The target is an HPr domain-containing protein from Eubacteriales.

Target sequence (residues cited without a prefix): MQMKRGIFMVCRTMVLNNKTGLHMRPAGLLVGEANRCRSHIMMIHGEHKMNCKSLMSLLAFPVPPGDEVTIECEGEDEEQDLERITDFIAHLE

Starting antibody Fv (heavy chain H: and light chain L:, each numbered sequentially): VH: EVQLVESGGGLVQPGGSLRLSCAASGFTFSKHSMNWVRQAPGKGLEWVSWIYWGSGDHEYADSVKGRFTISRDNAKNSLSLQMNSLRDEDTAVYYCARFLVASSPSLEDVWGQGTTVTVSS VL: DIQMTQSPSSVSASVGDRVTITCRASQGIDDELAWYQQKPGKAPKFLIYAANYLDSGVPSRFSGSGSGTDFTLTISSLQPEDFATYYCLQTPTLTLTFGGGTKVEIK

Predicted structure:
Amino acid sequence: MQMKRGIFMVCRTMVLNNKTGLHMRPAGLLVGEANRCRSHIMMIHGEHKMNCKSLMSLLAFPVPPGDEVTIECEGEDEEQDLERITDFIAHLE
Amino acid sequence: EVQLVESGGGLVQPGGSLRLSCAASGFTFSKHSMNWVRQAPGKGLEWVSWIYWGSGDHEYADSVKGRFTISRDNAKNSLSLQMNSLRDEDTAVYYCARFLVASSPSLEDVWGQGTTVTVSS
Amino acid sequence: DIQMTQSPSSVSASVGDRVTITCRASQGIDDELAWYQQKPGKAPKFLIYAANYLDSGVPSRFSGSGSGTDFTLTISSLQPEDFATYYCLQTPTLTLTFGGGTKVEIK
């Protein structure tokens, strides 16, 4: 996971608060937002690491509402993108 | 152990129909999206169809759209592919698969051994 | 659908050789590309996701690179067990497309 900040990636842990968890529609919205970012963006849920730019990845198995997820961003814009994506997730319906 | 076992392949004439089944065991089938992938003799892999774990939403490759129907029965842990209006180019080994599109220490890519469909006059 | 052009279609190589395989997507797919290995008579095996992340248990001699439309799989020192066919797979949407495959053969 995260080794040394600023060398490999940035990350933030948050709780998924939308009513349905990461079902088809919220997952599609997240993919759309993530694809506007330059960073490589991963979501960690339990032992699962999912590519936020891949709808197939996010829909491979459930991420229930109320569960913790960790967002990792890696790239030139990693700090901006982390803030953007975690804020987007926080306002999913 | 996690297993996927395909069945229902066979010889069929062009224009005919065939239904493939995939029996799943060793995991909670209802929580996983599932795929069909085919490989024609001596050719590469071709993704055919995908079905979502949550609502039964699905997608098809353009080459099969309108002719093939993917479905699942979570009570029976089975995935199905109804193939209609079969053509010579549908001749292939058909694999049932649970793709690991991202890294997961607790999940692995699972493929069946395949079932052979031959479409021939 | 996004088309994947994979090259070369085959390569003859010796144990210890460096082998490079490329895929080109018909439109930008960012880093949404996976690599699979398939040995004769076996189901495909997952190697790399998101262009450059190795799956658990994949030897470090395998590496992936690229973004946008051009992607590369490299085997830094070919081993006997690496003789197989390799496929790329684009994954950004629900409609998936494999490349045509690259057969790595013993010279």

Every structure and every verdict on binding here comes from computation rather than measurement.

What does N to R at position H:35 do? In CDR-H1, H:N35 only grazes M56.

Result: The variant scores far below the starting design, which remains the current lead. No reliable pose emerges; a long, charged arginine may be hard to accommodate beside a hydrophobic methionine.

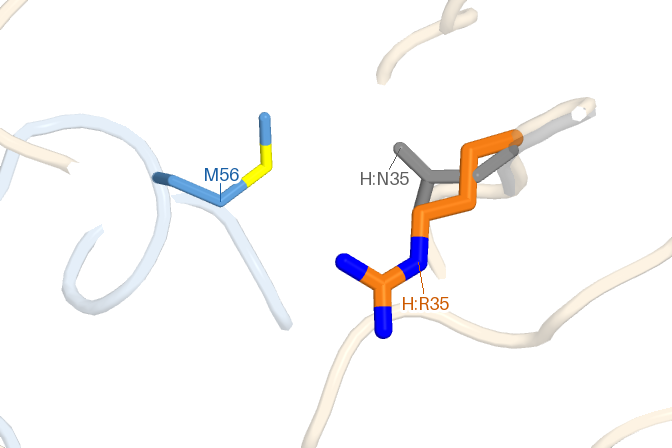
N to R at H:35 near M56, overlaid on the earlier pose, with the old side chain gray, the new one orange and target residues blue. Only one of the repeated predictions is pictured each time, with dashes for its possible hydrogen bonds; some don't hold up in repeat predictions, and the text doesn't count them.

How does L to W at position L:94 fare? This CDR-L3 leucine rests against M24, L55 and M56.

Result: It underperforms in silico, with no dependable model of the complex. Tryptophan may be too bulky for this hydrophobic patch.

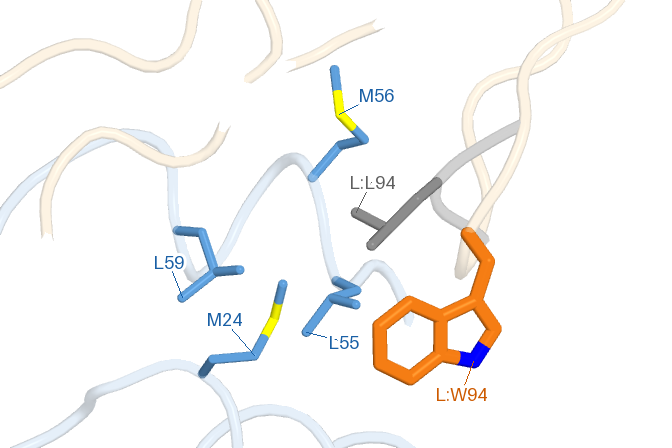
L to W at L:94, with M24, L55, M56 and L59.

What about W to M at position H:53 with D to N at position L:30? H:W53 in CDR-H2 contacts H23, F61 and P62 and hydrogen-bonds to the L59 backbone, while L:D30 in CDR-L1 forms a salt bridge with K53.

Result: The pair is predicted to impair binding and leaves the pose uncertain. Losing the indole ring, the negative charge or both could be responsible.

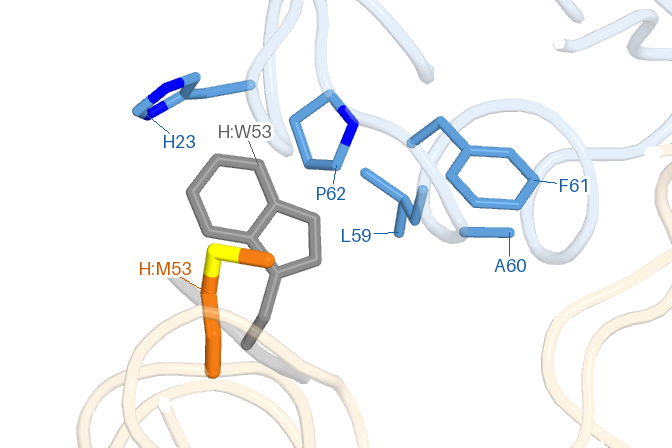
W to M at H:53, with H23, L59, F61 and P62.

What follows from W to I at position H:50 plus Y to T at position H:52? Both CDR-H2 aromatics lie against M24 and L59. H:W50 also meets M56, and H:Y52 hydrogen-bonds to the M24 backbone.

Result: This variant far outperforms the start in silico and becomes the current lead. H:I50 keeps the M56 contact, while H:T52 just brushes L59. Elsewhere, H:V101 reaches A60, H:S104 hydrogen-bonds to E47, L:D30 trades its K53 salt bridge for a hydrogen bond to N51, and L:D31 loses its bond to H40. Smaller side chains may let the loops settle more favorably, though neither replacement can be credited alone.

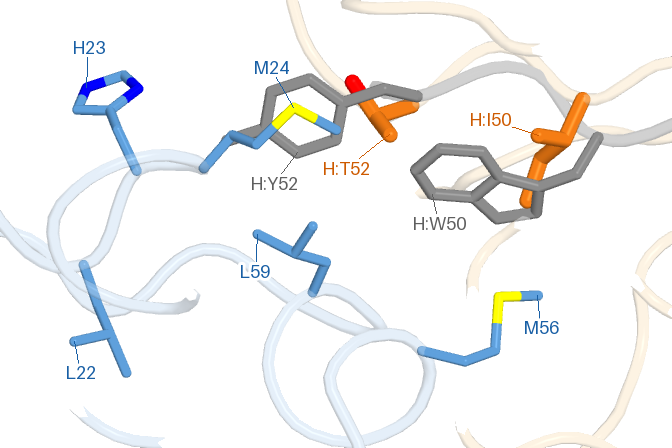
W to I at H:50 and Y to T at H:52, with M24, M56 and L59.

How does V to F at position H:101 compare? This CDR-H3 valine nestles against M56, S57 and A60, and its backbone hydrogen-bonds to S57.

Result: It is a much poorer predicted binder. H:F101 retains M56 and S57 but loses A60, and the hydrogen bonds from H:S104 to E47 and L:D30 to N51 disappear. The larger ring probably shifts the fit.

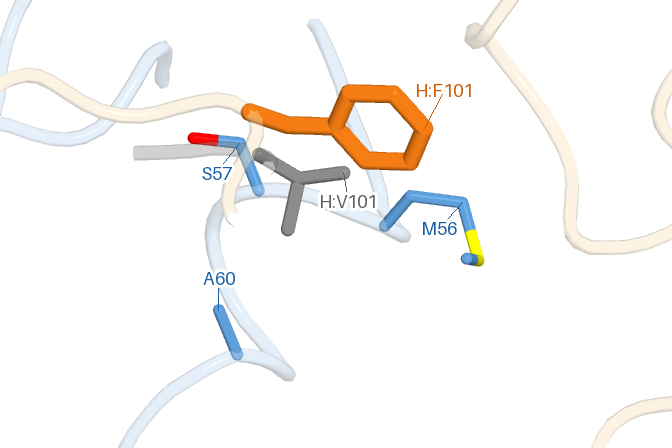
V to F at H:101, with M56, S57 and A60.

What if V to W at position H:101 accompanies L to F at position L:94? The valine contacts M56, S57 and A60; the leucine contacts M24, L55, M56 and L59.

Result: The combination scores far below the current lead. H:W101 loses A60, and L:F94 merely skims L55. Either ring may be too large for its site.

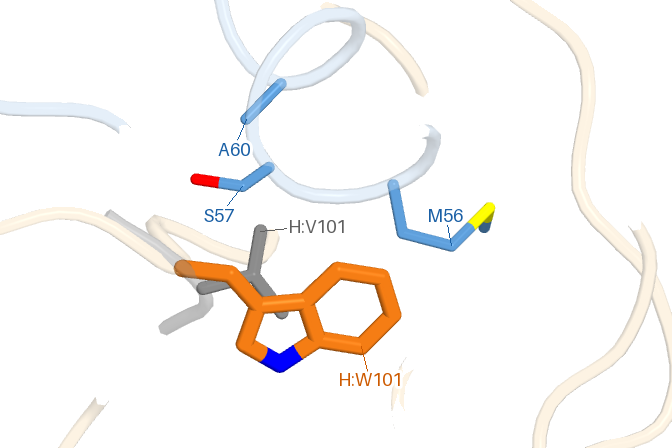
V to W at H:101, with M56, S57 and A60.

What comes of V to R at position H:101 with S to P at position H:103? Along CDR-H3, H:V101 meets M56, S57 and A60, while H:S103 bonds backbone to backbone with K49.

Result: Predicted binding is severely impaired, and no trustworthy pose is found. Arginine brings bulk and charge to a largely nonpolar spot, while proline restricts the backbone and removes its amide hydrogen. Either could disrupt the loop.

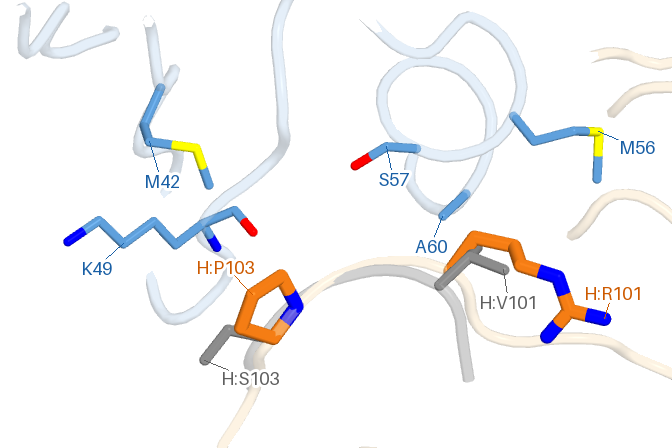
V to R at H:101 and S to P at H:103, with K49, M56, S57 and A60.

Where does W to L at position H:53 rank? The tryptophan spans H23, L59, F61 and P62 and hydrogen-bonds to the L59 backbone.

Result: It scores far below the current lead. H:L53 keeps only H23 and P62, suggesting that the indole's breadth and hydrogen-bond donor suit this site.

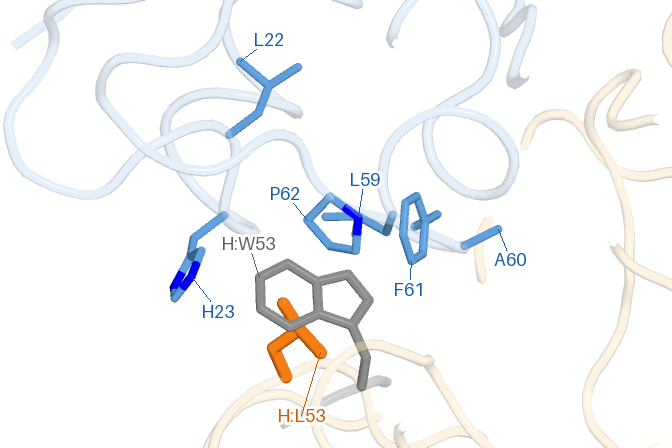
W to L at H:53, with H23, L59, F61 and P62.

What happens with V to G at position H:101, removing the side chain beside M56, S57 and A60?

Result: The variant underperforms heavily in silico. H:G101 scarcely reaches M56, and the loop loses hydrogen bonds to E47, H48 and K49. Valine likely both fills space and steadies CDR-H3.

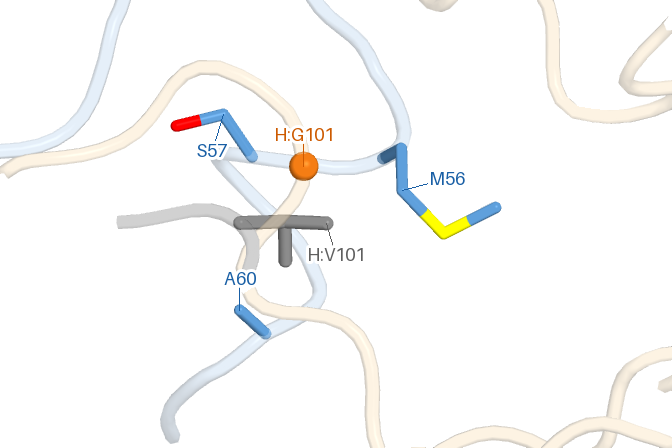
V to G at H:101, with M56, S57 and A60.

Does T to S at position L:91 matter? This CDR-L3 threonine makes only glancing contact with S54 and M56.

Result: The replacement is predicted to impair binding, although L:S91 gains a backbone hydrogen bond to S54. The contacts do not explain the decline.

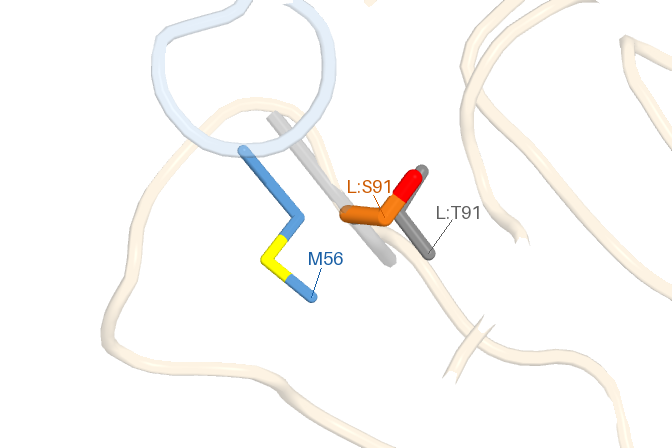
T to S at L:91, with M56.

How about S to Y at position H:106, a CDR-H3 serine hydrogen-bonded to E47?

Result: This is a poorer predicted binder. H:Y106 leans on E47 without the hydrogen bond, and H:S104 also loses its bond to E47. The short serine seems better placed to offer the glutamate a hydroxyl.

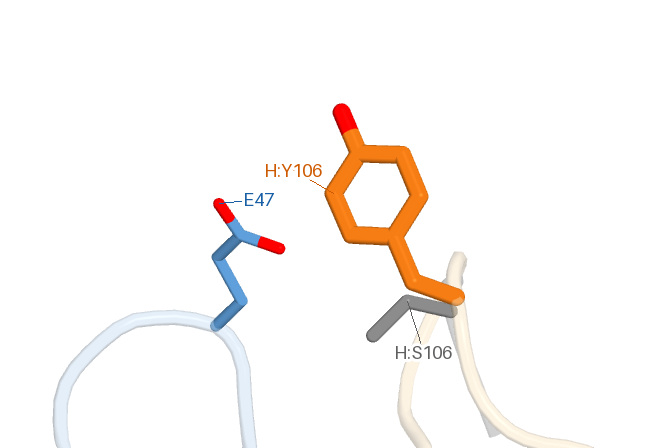
S to Y at H:106, with E47.

What do D to L at position H:57 and E to L at position L:32 do together? H:D57 in CDR-H2 lies against M24, while L:E32 in CDR-L1 contacts and hydrogen-bonds to N51 and S54.

Result: The pair scores far below the current lead, and its placement is unreliable. Removing polar groups may be costly, but this variant cannot show at which position.

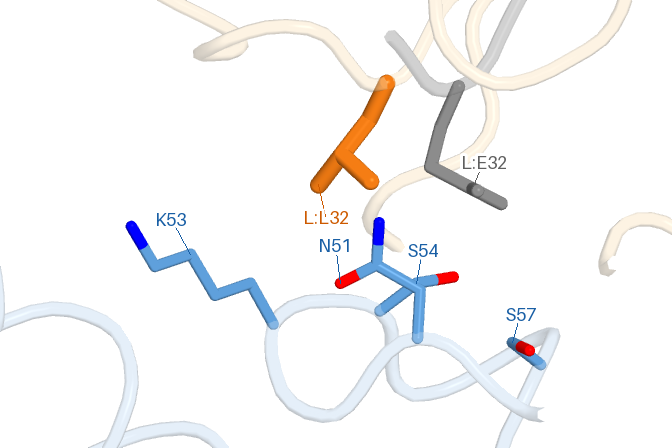
E to L at L:32, with N51, K53, S54 and S57.

What is the effect of S to R at position H:103, whose backbone pairs with that of K49?

Result: It is predicted to improve binding and becomes the current lead. H:R103 keeps the backbone bond and lies along K49. The added packing may outweigh both the nearness of like charges and the loss of the H:S104 bond to E47.

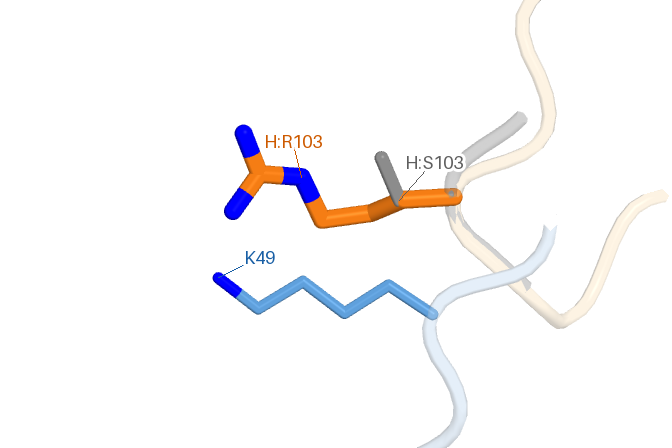
S to R at H:103, with K49.

How does P to F at position L:92 fare? This CDR-L3 proline touches S54 and shares a backbone hydrogen bond with L55.

Result: The variant scores above the current lead and takes its place. L:F92 preserves those interactions, reaches K53 and adds a backbone hydrogen bond to S54. Wider coverage plausibly offsets the lost bonds from L:D30 to H40 and L:E32 to S54.

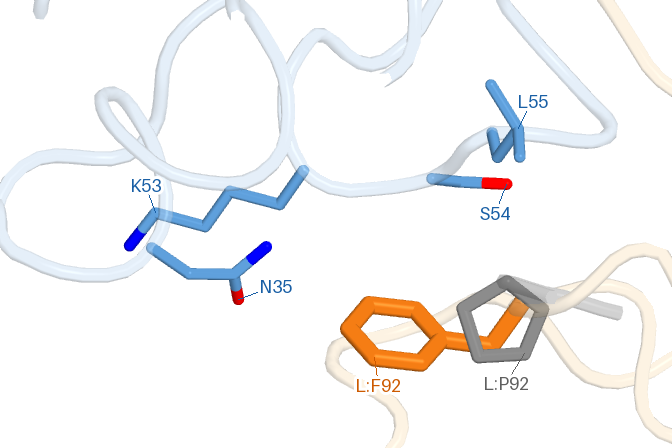
P to F at L:92, with N35, K53, S54 and L55.

What about E to M at position H:59, a CDR-H2 residue that only brushes M24?

Result: Predicted binding is about unchanged, so the current lead stays. H:M59 makes equally faint contact with M24, suggesting a peripheral position.

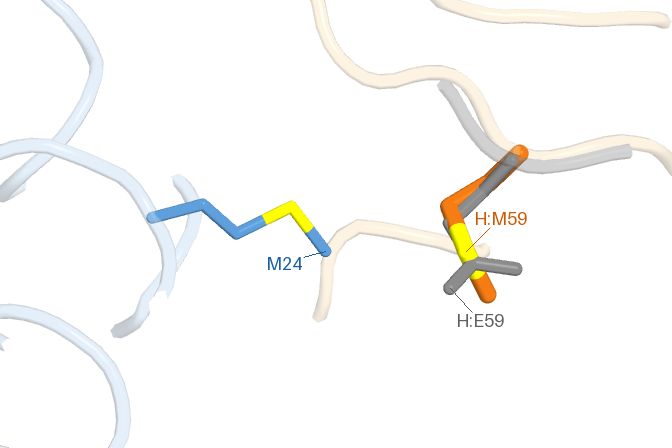
E to M at H:59, with M24.

What does T to F at position L:91 bring? The threonine's backbone now hydrogen-bonds to S54.

Result: It underperforms in silico, even though L:F91 keeps that bond and adds contact with M56. The contacts offer no clear reason.

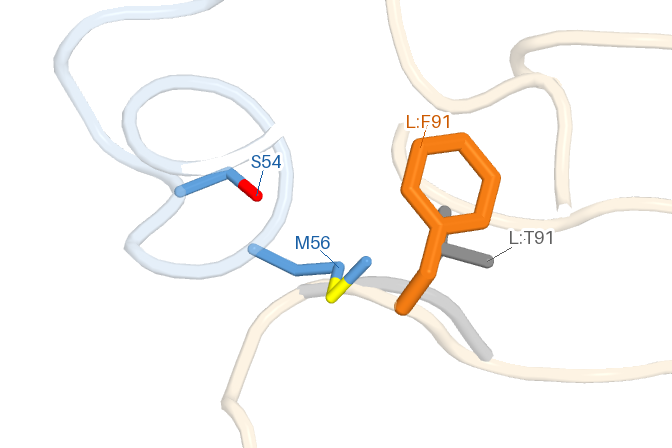
T to F at L:91, with S54 and M56.

How does V to T at position H:101 combine with E to L at position L:32? The valine contacts M56 and A60 and bonds to S57 through its backbone; the glutamate touches N51 and S54 and hydrogen-bonds to N51.

Result: The variant scores about level with the current lead and is not carried forward. H:T101 loses A60 but hydrogen-bonds to the M56 backbone, while L:L32 keeps its packing without the hydrogen bond. Threonine probably fits because it is shaped like valine. The tolerance of L:L32 hints that the H:57 replacement hurt the earlier pair, although the backgrounds differ.

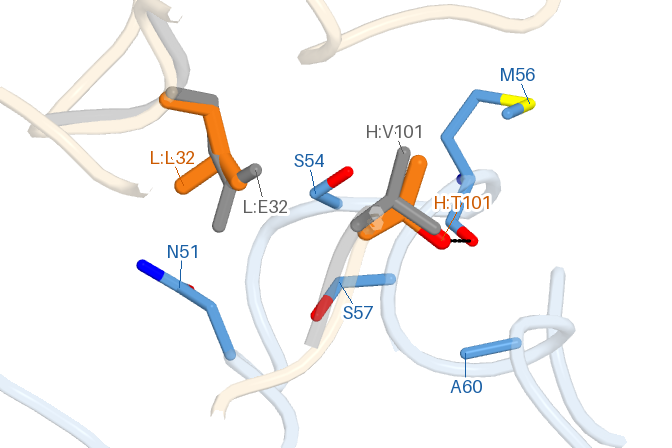
V to T at H:101 and E to L at L:32, with N51, S54, M56, S57 and A60.

The best design overall carries H:I50, H:T52, H:R103 and L:F92. It scores far above the start and has a confidently modelled interface.

Final sequence: VH: EVQLVESGGGLVQPGGSLRLSCAASGFTFSKHSMNWVRQAPGKGLEWVSIITWGSGDHEYADSVKGRFTISRDNAKNSLSLQMNSLRDEDTAVYYCARFLVARSPSLEDVWGQGTTVTVSS VL: DIQMTQSPSSVSASVGDRVTITCRASQGIDDELAWYQQKPGKAPKFLIYAANYLDSGVPSRFSGSGSGTDFTLTISSLQPEDFATYYCLQTFTLTLTFGGGTKVEIK

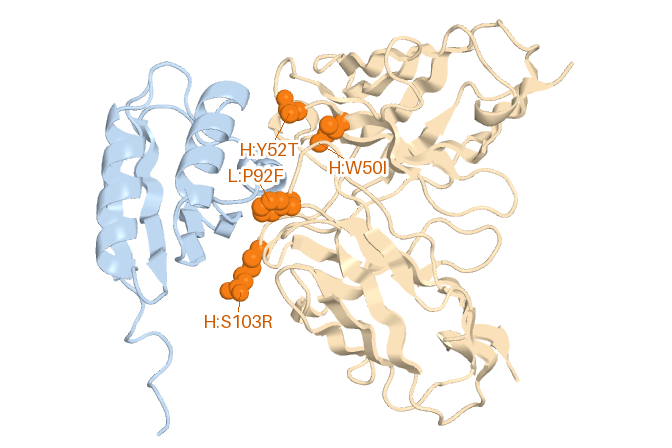
The final complex, with the target pale blue, the binder pale orange and side chains that differ from the start as orange spheres.

Against this target, the predictions favor moderately sized hydrophobic side chains around M24, L55, M56 and L59, supplied by H:I50, L:L94 and L:L96. H:I50 with H:T52 is preferred to the aromatic pair. Position H:101 calls for a small branched residue such as valine or perhaps threonine, whereas H:53 calls for tryptophan, covering H23, F61 and P62 and bonding to the L59 backbone.

Around that core, the predictions favor CDR-H3 hydrogen bonds along E47, H48 and K49, with arginine at H:103 and serine at H:106, and phenylalanine at L:92 over K53 and S54. They argue against aromatics or glycine at H:101, leucine at H:53, arginine at H:35, tyrosine at H:106 and tryptophan at L:94. They also prefer threonine at L:91 to serine or phenylalanine, a reminder that an added contact need not improve predicted binding.